Substitutions in a minibinder against a carboxymethylenebutenolidase homolog

The target is the carboxymethylenebutenolidase homolog from Neopterygii: MANEARPCPCDLGDKLEYGGQGEEVQVEHLRAYVSKPGSSTDKAVIVIQDIYGWQLPNTRYMADMLASSGYIAICPDFFVGKEPWDPSKDWSTFQEWLQDRSATNINREADAVLGFLKERCGARRIAVVGFCWGGIATHHLILHYPELKAGVSVYGIIRDSEDRYSLRSPTLFLFAENDQVIPLDQVSTLEKKLQEHCTVDFKVKVFAGQTHGFVHRKREDINPNDRPFIEEARRDMLNWLNKYI

The starting binder, and first working design, is: MTEEELKARLKSAREDVEIMYMFYMDAVLYELEDKGYTEEEYQEMKKAAMKELGKFAKRKYEEAIQ

This is the structural model for those sequences.
Amino acid sequence: MANEARPCPCDLGDKLEYGGQGEEVQVEHLRAYVSKPGSSTDKAVIVIQDIYGWQLPNTRYMADMLASSGYIAICPDFFVGKEPWDPSKDWSTFQEWLQDRSATNINREADAVLGFLKERCGARRIAVVGFCWGGIATHHLILHYPELKAGVSVYGIIRDSEDRYSLRSPTLFLFAENDQVIPLDQVSTLEKKLQEHCTVDFKVKVFAGQTHGFVHRKREDINPNDRPFIEEARRDMLNWLNKYI
Amino acid sequence: MTEEELKARLKSAREDVEIMYMFYMDAVLYELEDKGYTEEEYQEMKKAAMKELGKFAKRKYEEAIQ
């Protein structure tokens, strides 16, 4: 994994170099990382990976943070055993690699995870959060799965040519002002169109000065200038979840 | 093909290219942030990725106008 290949553990901080507080389980045809709170709950959150996969320590840290806040957190392998992007590979292979890993062709995996949460974990109030690739996946699931009662999509946008504004449940969209991946004009269009078409609660928020990945790939304990923004984004996520599940 | 059909196909092709650009840039930025980098290294890696994106874009736009 890219984070595990980094030369210095201090680059990741002490918890991000660990296997996490949760455990790996089998969920029908896929693996998943599950982190549970200390006390019983019927609230769960699906945490959706970026292109570096479900084993990325930063992503598992987000699941552990949710568990520490009282949610059953599950980070499923939405690539279903296929390798995450290997940055040592030739860029010419990236397009074919990505075509096999569509963030909107995930319903079989989502169905399996939802079944597991309800049947094996006793979850009754389920939300979804996701980052980049997983932000697109989150957006997709909220459009199609009314049983998901809230969503938090972080730096990810579905194509405008789809019915992406008919959200089935309240959704928070978080973006970075200086995101070289997600242009601000696309964020502004999303917000404007949601205001015109959406019938459930939503919020689109842009964090000043921040860049792609700041919520889950940056460390709040390394760069003091990033810490207030990272903490605020994670607090916004938790507040949204507390409000709707 | 009608003018409306052509506009829709070009719009779809642009959206495909924009999504692919986003994922290329995510991969470039993540690789560089993971290892540290100079501005020169960033521009070199971005240039290599954007060359491949350019081939993708050419194909998508050619398909759209057929």

All structures and effects here are computational, so a prediction, not an experiment, decides each outcome.

Q: The binder's Tyr24 lies against the target's Trp91, Phe94 and Gln95, hydrogen bonding to Gln95 and the Trp91 backbone. What does phenylalanine in its place do?

A: The substitution is predicted to be harmful and is dropped. The mutant has no reliable modelled pose, but phenylalanine lacks only the hydroxyl, so that group's hydrogen bonding probably matters.

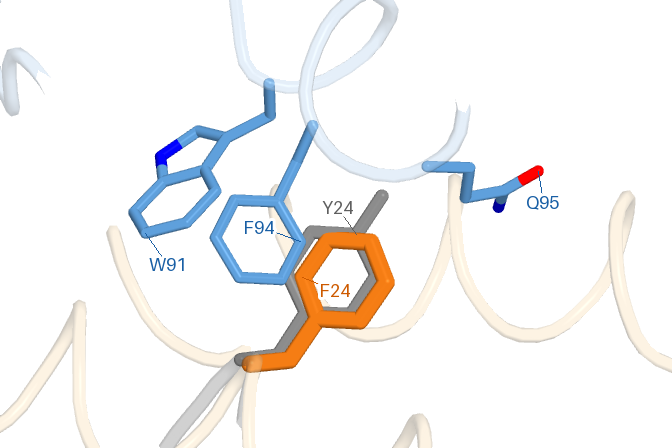
Phenylalanine (orange) in place of Tyr24 (gray), with target Trp91, Phe94 and Gln95 (blue). The close-ups each come from a single predicted structure, whose polar contacts are dashed; some don't hold up in repeat predictions, and the text doesn't count them.

Q: The binder's Ala27 sits against target Trp91 and Phe94. How does histidine fare in its place?

A: It is predicted to be very harmful, and alanine stays. The mutant's placement is uncertain. Most likely a ring cannot fit where a methyl group meets two aromatic side chains.

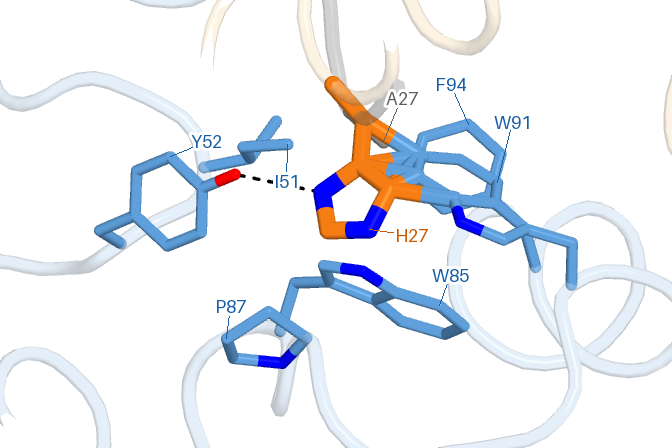
Histidine in place of Ala27, with target Tyr52, Trp85, Trp91 and Phe94.

Q: A mutant has glutamine in place of Tyr21, which hydrogen bonds to the target's Gln180 backbone, and valine in place of Tyr24, which meets target Trp91, Phe94 and Gln95. What follows?

A: The pair is predicted to be harmful and is discarded. No dependable pose emerges. Valine offers neither ring nor hydroxyl, a plausible cause, though glutamine's share cannot be separated.

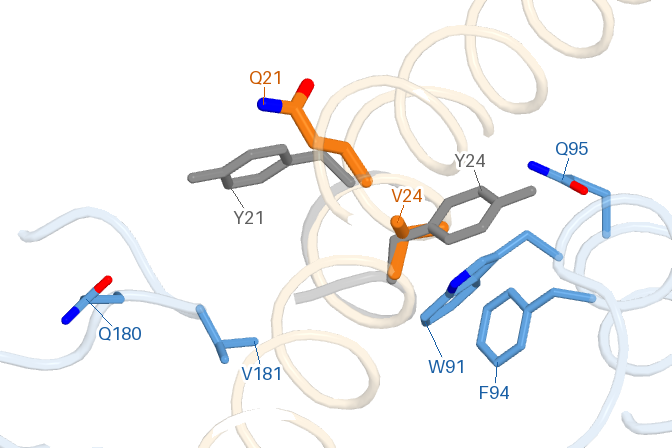
Glutamine in place of Tyr21 and valine in place of Tyr24, with target Trp91, Gln95 and Gln180.

Q: Ile19, on the binder's first helix, touches target Arg159, while Phe56, on its second, touches target Gln95. What about tryptophan in place of Ile19 with lysine in place of Phe56?

A: Together they are predicted to be very harmful, so neither is kept. The new contacts cannot be trusted. Tryptophan may crowd the target's loop, lysine may be a poor packing substitute for a ring, or both.

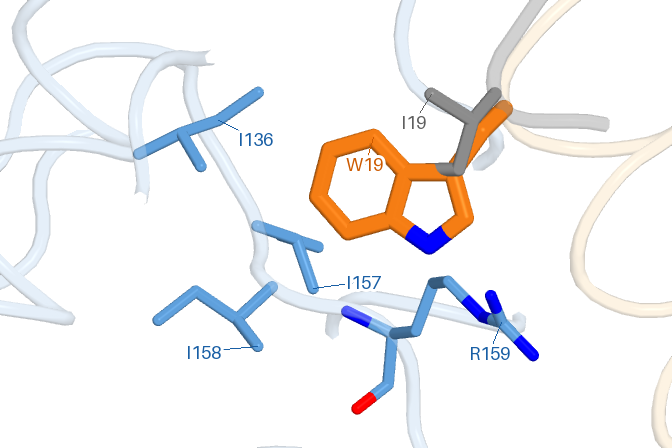
Tryptophan in place of Ile19, overlaid on the working design's pose, with target Ile157, Ile158 and Arg159.

Q: Suppose glutamate goes in place of Tyr24, beside target Trp91, Phe94 and Gln95, and phenylalanine in place of Tyr42, which hydrogen bonds to target Gln180. What is the effect?

A: It is predicted to be harmful, leaving the working design unchanged. The pose is unresolved. A charge beside aromatic rings could be costly, as could losing the Tyr42 hydroxyl.

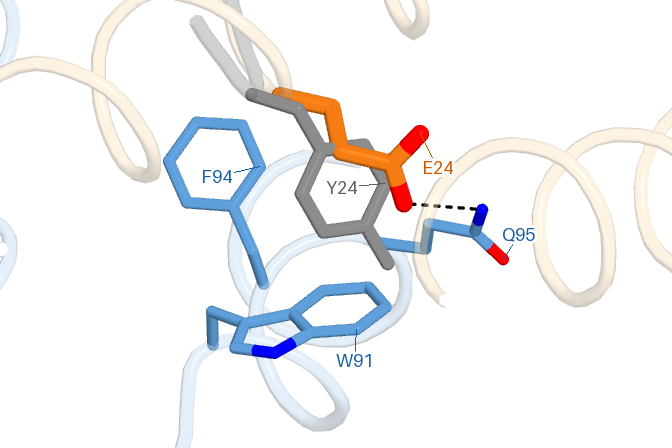
Glutamate in place of Tyr24, with target Trp91, Phe94 and Gln95.

Q: The binder's Leu29 touches target Gln180, and its Glu52 rests on target Trp91 and Ser92 while its backbone hydrogen bonds to Gln95. How do phenylalanine in place of Leu29 and isoleucine in place of Glu52 fare?

A: This mutant is predicted to be harmful and is set aside. Without a credible pose the cause stays open, though added bulk or branching may fit poorly.

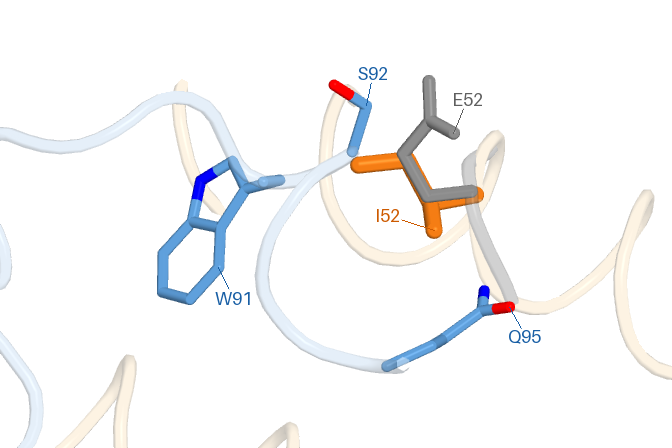
Isoleucine in place of Glu52, overlaid on the working design's pose, with target Trp91, Ser92 and Gln95.

Q: What happens with valine in place of Ile19, the binder residue resting against target Arg159?

A: Valine is predicted to be helpful and joins the working design. It touches target Ile157 as well as Arg159. Elsewhere, binder Glu15 gains a hydrogen bond to the target's Asp160 backbone and binder Tyr30 one to target Lys15, while binder Asp26 loses one to target His212. The shorter side chain may let the helix settle more snugly against the loop.

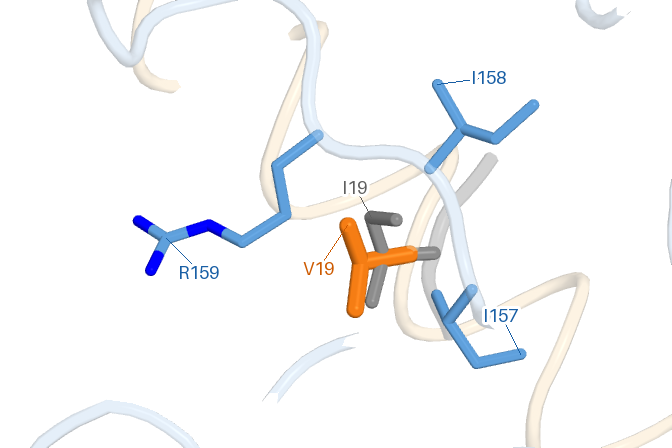
Valine in place of Ile19, with target Ile157, Ile158 and Arg159.

Q: The binder's Arg59 hydrogen bonds to target Gln95. What does lysine in its place do?

A: The change is predicted to be harmless, with no real gain, so arginine stays. Lysine makes no lasting contact with the target, suggesting that this hydrogen bond is dispensable.

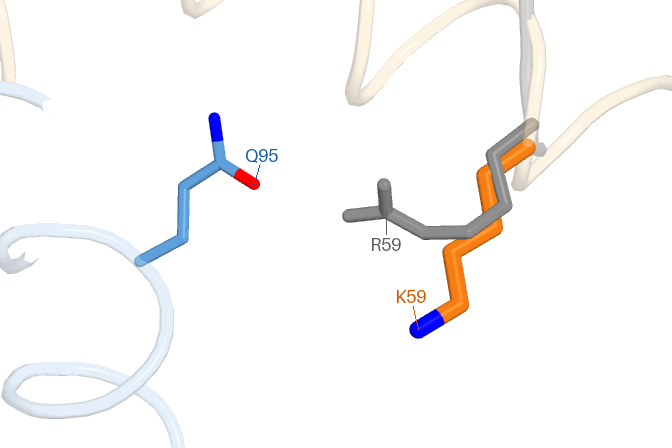
Lysine in place of Arg59, with target Gln95.

Q: The binder's Met22 touches target Ile157 and Val181, and its Asp26 touches target Cys132 and Val181 and forms a salt bridge with Arg217. What comes of leucine in place of each?

A: The result is predicted to be very harmful, and both are dropped. The mutant cannot be placed with confidence. Removing the charge that pairs with Arg217 is a likely cost, but losing methionine's flexibility could also contribute.

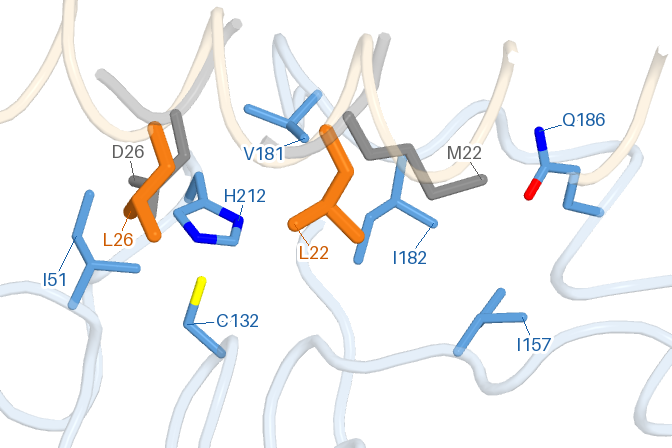
Leucine in place of Met22 and Asp26, with target Cys132, Ile157, Val181 and His212.

Q: A mutant carries arginine in place of Met20, which touches target Phe94, Gln95 and Leu98, and serine in place of Tyr24, which meets target Trp91, Phe94 and Gln95. How does it compare?

A: It is predicted to be harmful and is not kept. Both new residues hydrogen bond to Gln95, and arginine still touches Leu98, but neither reaches Trp91 or Phe94. The target contacts that binder Glu15 and Tyr30 gained with Val19 also vanish. Polar bonds seem unable to replace packing against these rings.

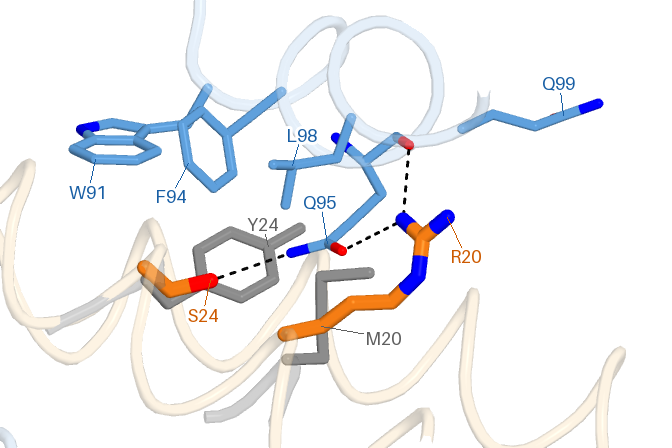
Arginine in place of Met20 and serine in place of Tyr24, with target Trp91, Phe94, Gln95 and Leu98.

Q: What about leucine in place of Tyr24, against the target's Trp91, Phe94 and Gln95?

A: Leucine is predicted to be harmful, so tyrosine remains. No reliable pose is available, but the mutants at this position together suggest a need for both a flat ring and a hydroxyl.

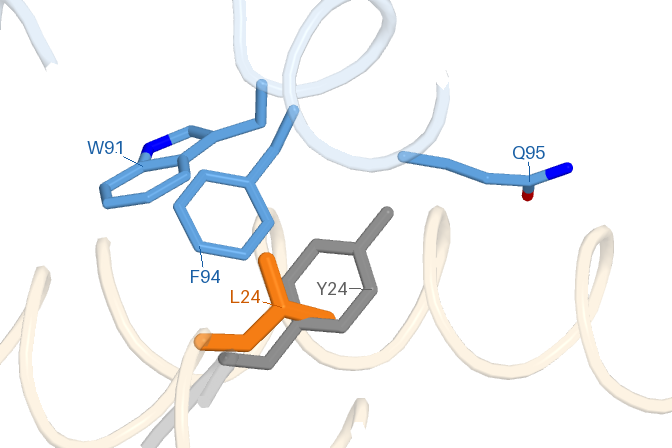
Leucine in place of Tyr24, with target Trp91, Phe94 and Gln95.

Q: Met45, on the binder's second helix, leans on target Trp91. What does asparagine in its place do?

A: This substitution is predicted to be very helpful and is carried forward. Asparagine keeps the contact with Trp91 and adds a hydrogen bond to it, and binder Glu31 now touches that ring too. The indole NH is a hydrogen bond donor, and giving it a partner may outweigh the loss of the contacts that binder Glu15 and Tyr30 gained with Val19.

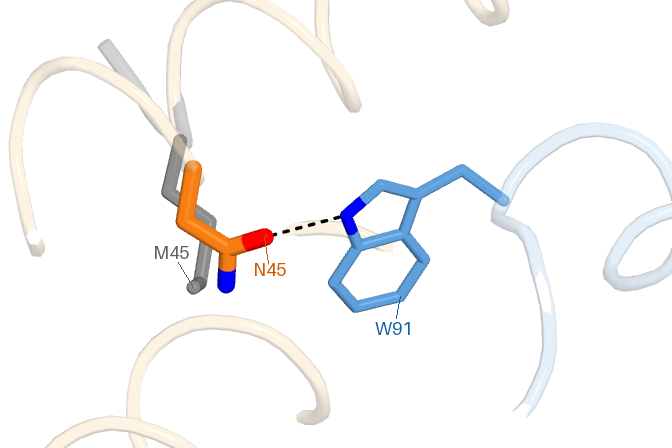
Asparagine in place of Met45, with target Trp91.

Q: The binder's Met25 touches target Val181. How does tyrosine fare in its place?

A: Tyrosine is predicted to be very harmful, and methionine stays. The ring touches target Gln180 and Val181, while its neighbours shift: binder Met22 and Phe23 lose target Ile157, and binder Asp26 trades target Val181 for His212. A bulky, rigid side chain may be pushing the helix out of position.

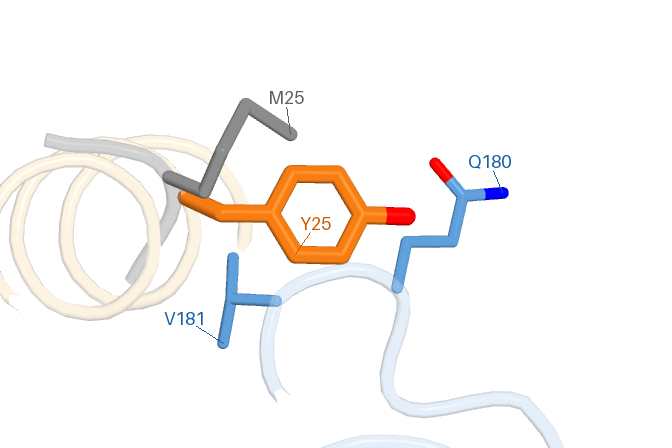
Tyrosine in place of Met25, with target Gln180 and Val181.

Q: The binder's Lys35 only grazes target Pro87 and Ser88. What follows from valine in its place?

A: It is predicted to be harmless but no improvement, and is not adopted. Valine has no persistent target contact, although binder Asp34 gains a salt bridge with target Lys15. Position 35 is probably too peripheral to matter much.

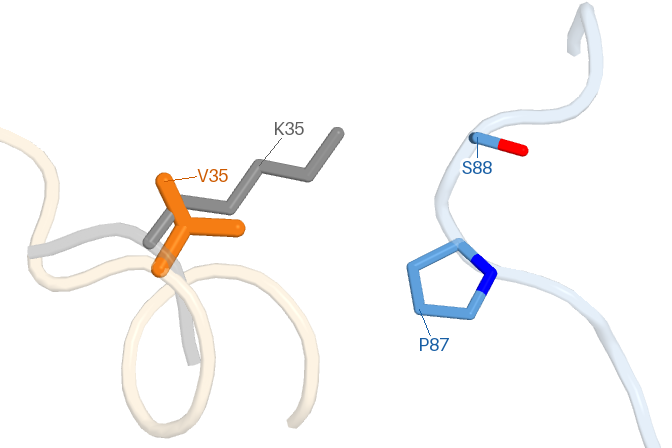
Valine in place of Lys35, with target Pro87 and Ser88.

Q: What does threonine do in place of Glu52, which rests on target Trp91 and Ser92 and hydrogen bonds through its backbone to Gln95?

A: The mutant is predicted to be harmful, so glutamate stays. Threonine keeps the same contacts. Binder Tyr42 loses its hydrogen bond to target Gln180, while binder Tyr30 and Asp34 pick up target Lys15. These mixed changes do not clearly explain the outcome.

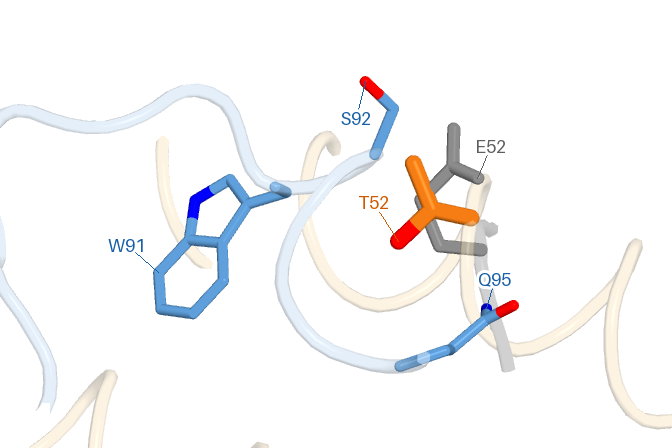
Threonine in place of Glu52, with target Trp91, Ser92 and Gln95.

Q: Consider phenylalanine in place of Tyr21, which hydrogen bonds to the target's Gln180 backbone, with valine in place of Ala48, which just brushes target Trp91. What is the effect?

A: The pair is predicted to be harmless, about level with the working design, which stands. Phenylalanine loses the bond and only skims target Gln180 and Val181, while valine settles against Trp91. Either both changes are minor or they cancel.

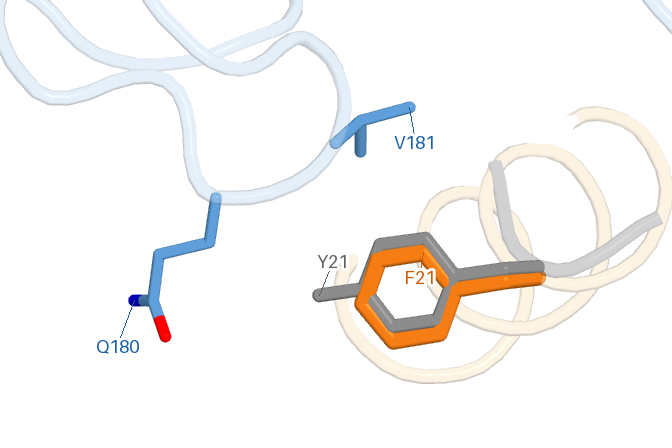
Phenylalanine in place of Tyr21, with target Gln180 and Val181.

Q: The binder's Glu15 touches target Asp160, and its Glu31 touches target Pro87 and Trp91. How do glutamine in place of Glu15 and glycine in place of Glu31 fare?

A: Together they are predicted to be helpful, and both enter the working design. Glutamine lies along target Arg159, Asp160 and Ser161, hydrogen bonding to Arg159 and the Asp160 backbone, while glycine scarcely reaches Pro87. Binder Met22 gains target Ile158, Pro183 and Gln186, though some contacts go, including the bond from binder Tyr24 to the Trp91 backbone. Removing a negative charge beside Asp160 plausibly helps, but neither substitution is tested alone.

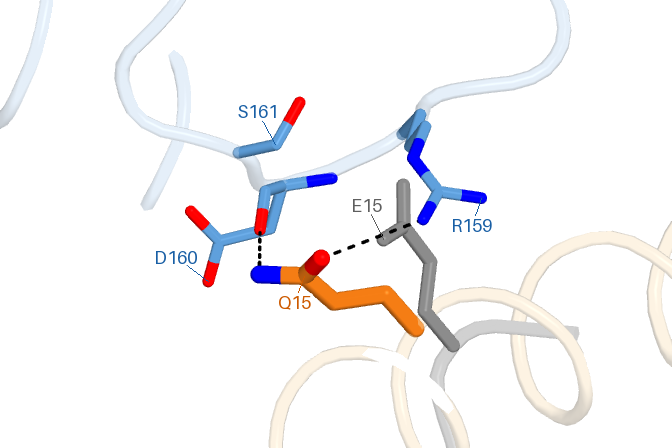
Glutamine in place of Glu15, with target Arg159, Asp160 and Ser161.

Q: The binder's Met22 now sits among target Ile157, Ile158, Pro183 and Gln186. What does glutamine in its place do?

A: Glutamine is predicted to be harmless, without advantage, so methionine stays. It touches target Ile157, Ile158, Val181 and Pro183 and hydrogen bonds to Gln186 and the Ile158 backbone. Those bonds may just repay the cost of burying an amide.

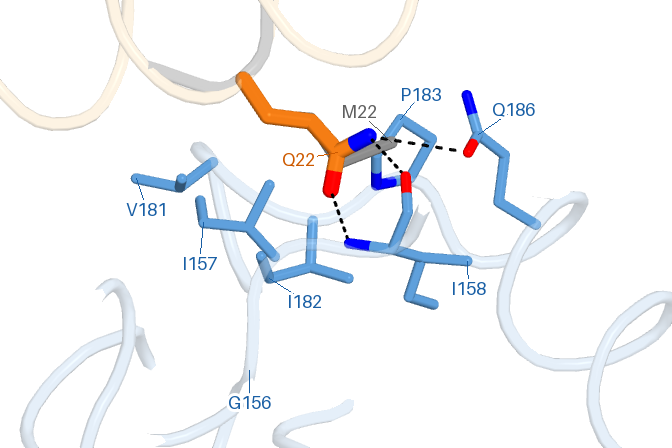
Glutamine in place of Met22, with target Ile157, Ile158, Val181, Pro183 and Gln186.

The best design overall, predicted to be far better than the start, carries Gln15, Val19, Gly31 and Asn45: MTEEELKARLKSARQDVEVMYMFYMDAVLYGLEDKGYTEEEYQENKKAAMKELGKFAKRKYEEAIQ

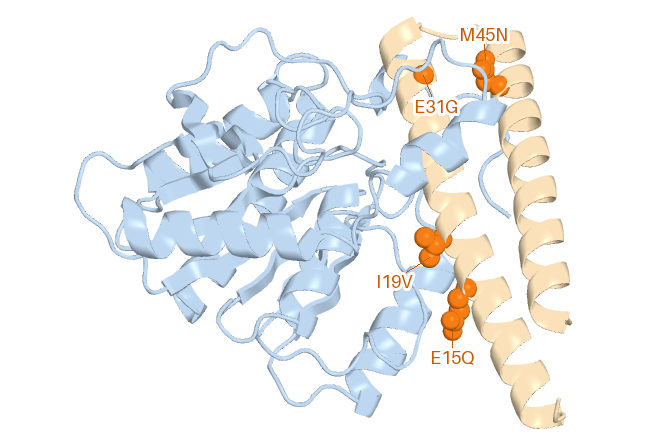
The final complex, with the target pale blue, the binder pale orange and side chains that differ from the start as orange spheres.

The predictions favor a binder that closely covers the target's Trp91, Phe94 and Gln95. On the binder, that means tyrosine's ring and hydroxyl at 24, a small side chain at 27 and a short amide at 45 to hydrogen bond with the tryptophan. Glutamate is preferred to threonine at 52. Nonpolar Met20 and Phe56 line the same patch, though their roles are tested only in pairs.

Along the target loop from Ile157 to Ser161, the predictions favor compact valine at binder position 19 and neutral glutamine at 15, the latter in company with glycine at 31. Near target Val181, they favor flexible methionine at binder position 25, an unbranched methionine or glutamine at 22 and probably aspartate at 26. Binder positions 35 and 59 appear tolerant. The changes to avoid are rings at 25, 27 and possibly 19, any of the tested replacements for Tyr24, and hydrogen bonds gained at the expense of packing against the target's aromatic rings.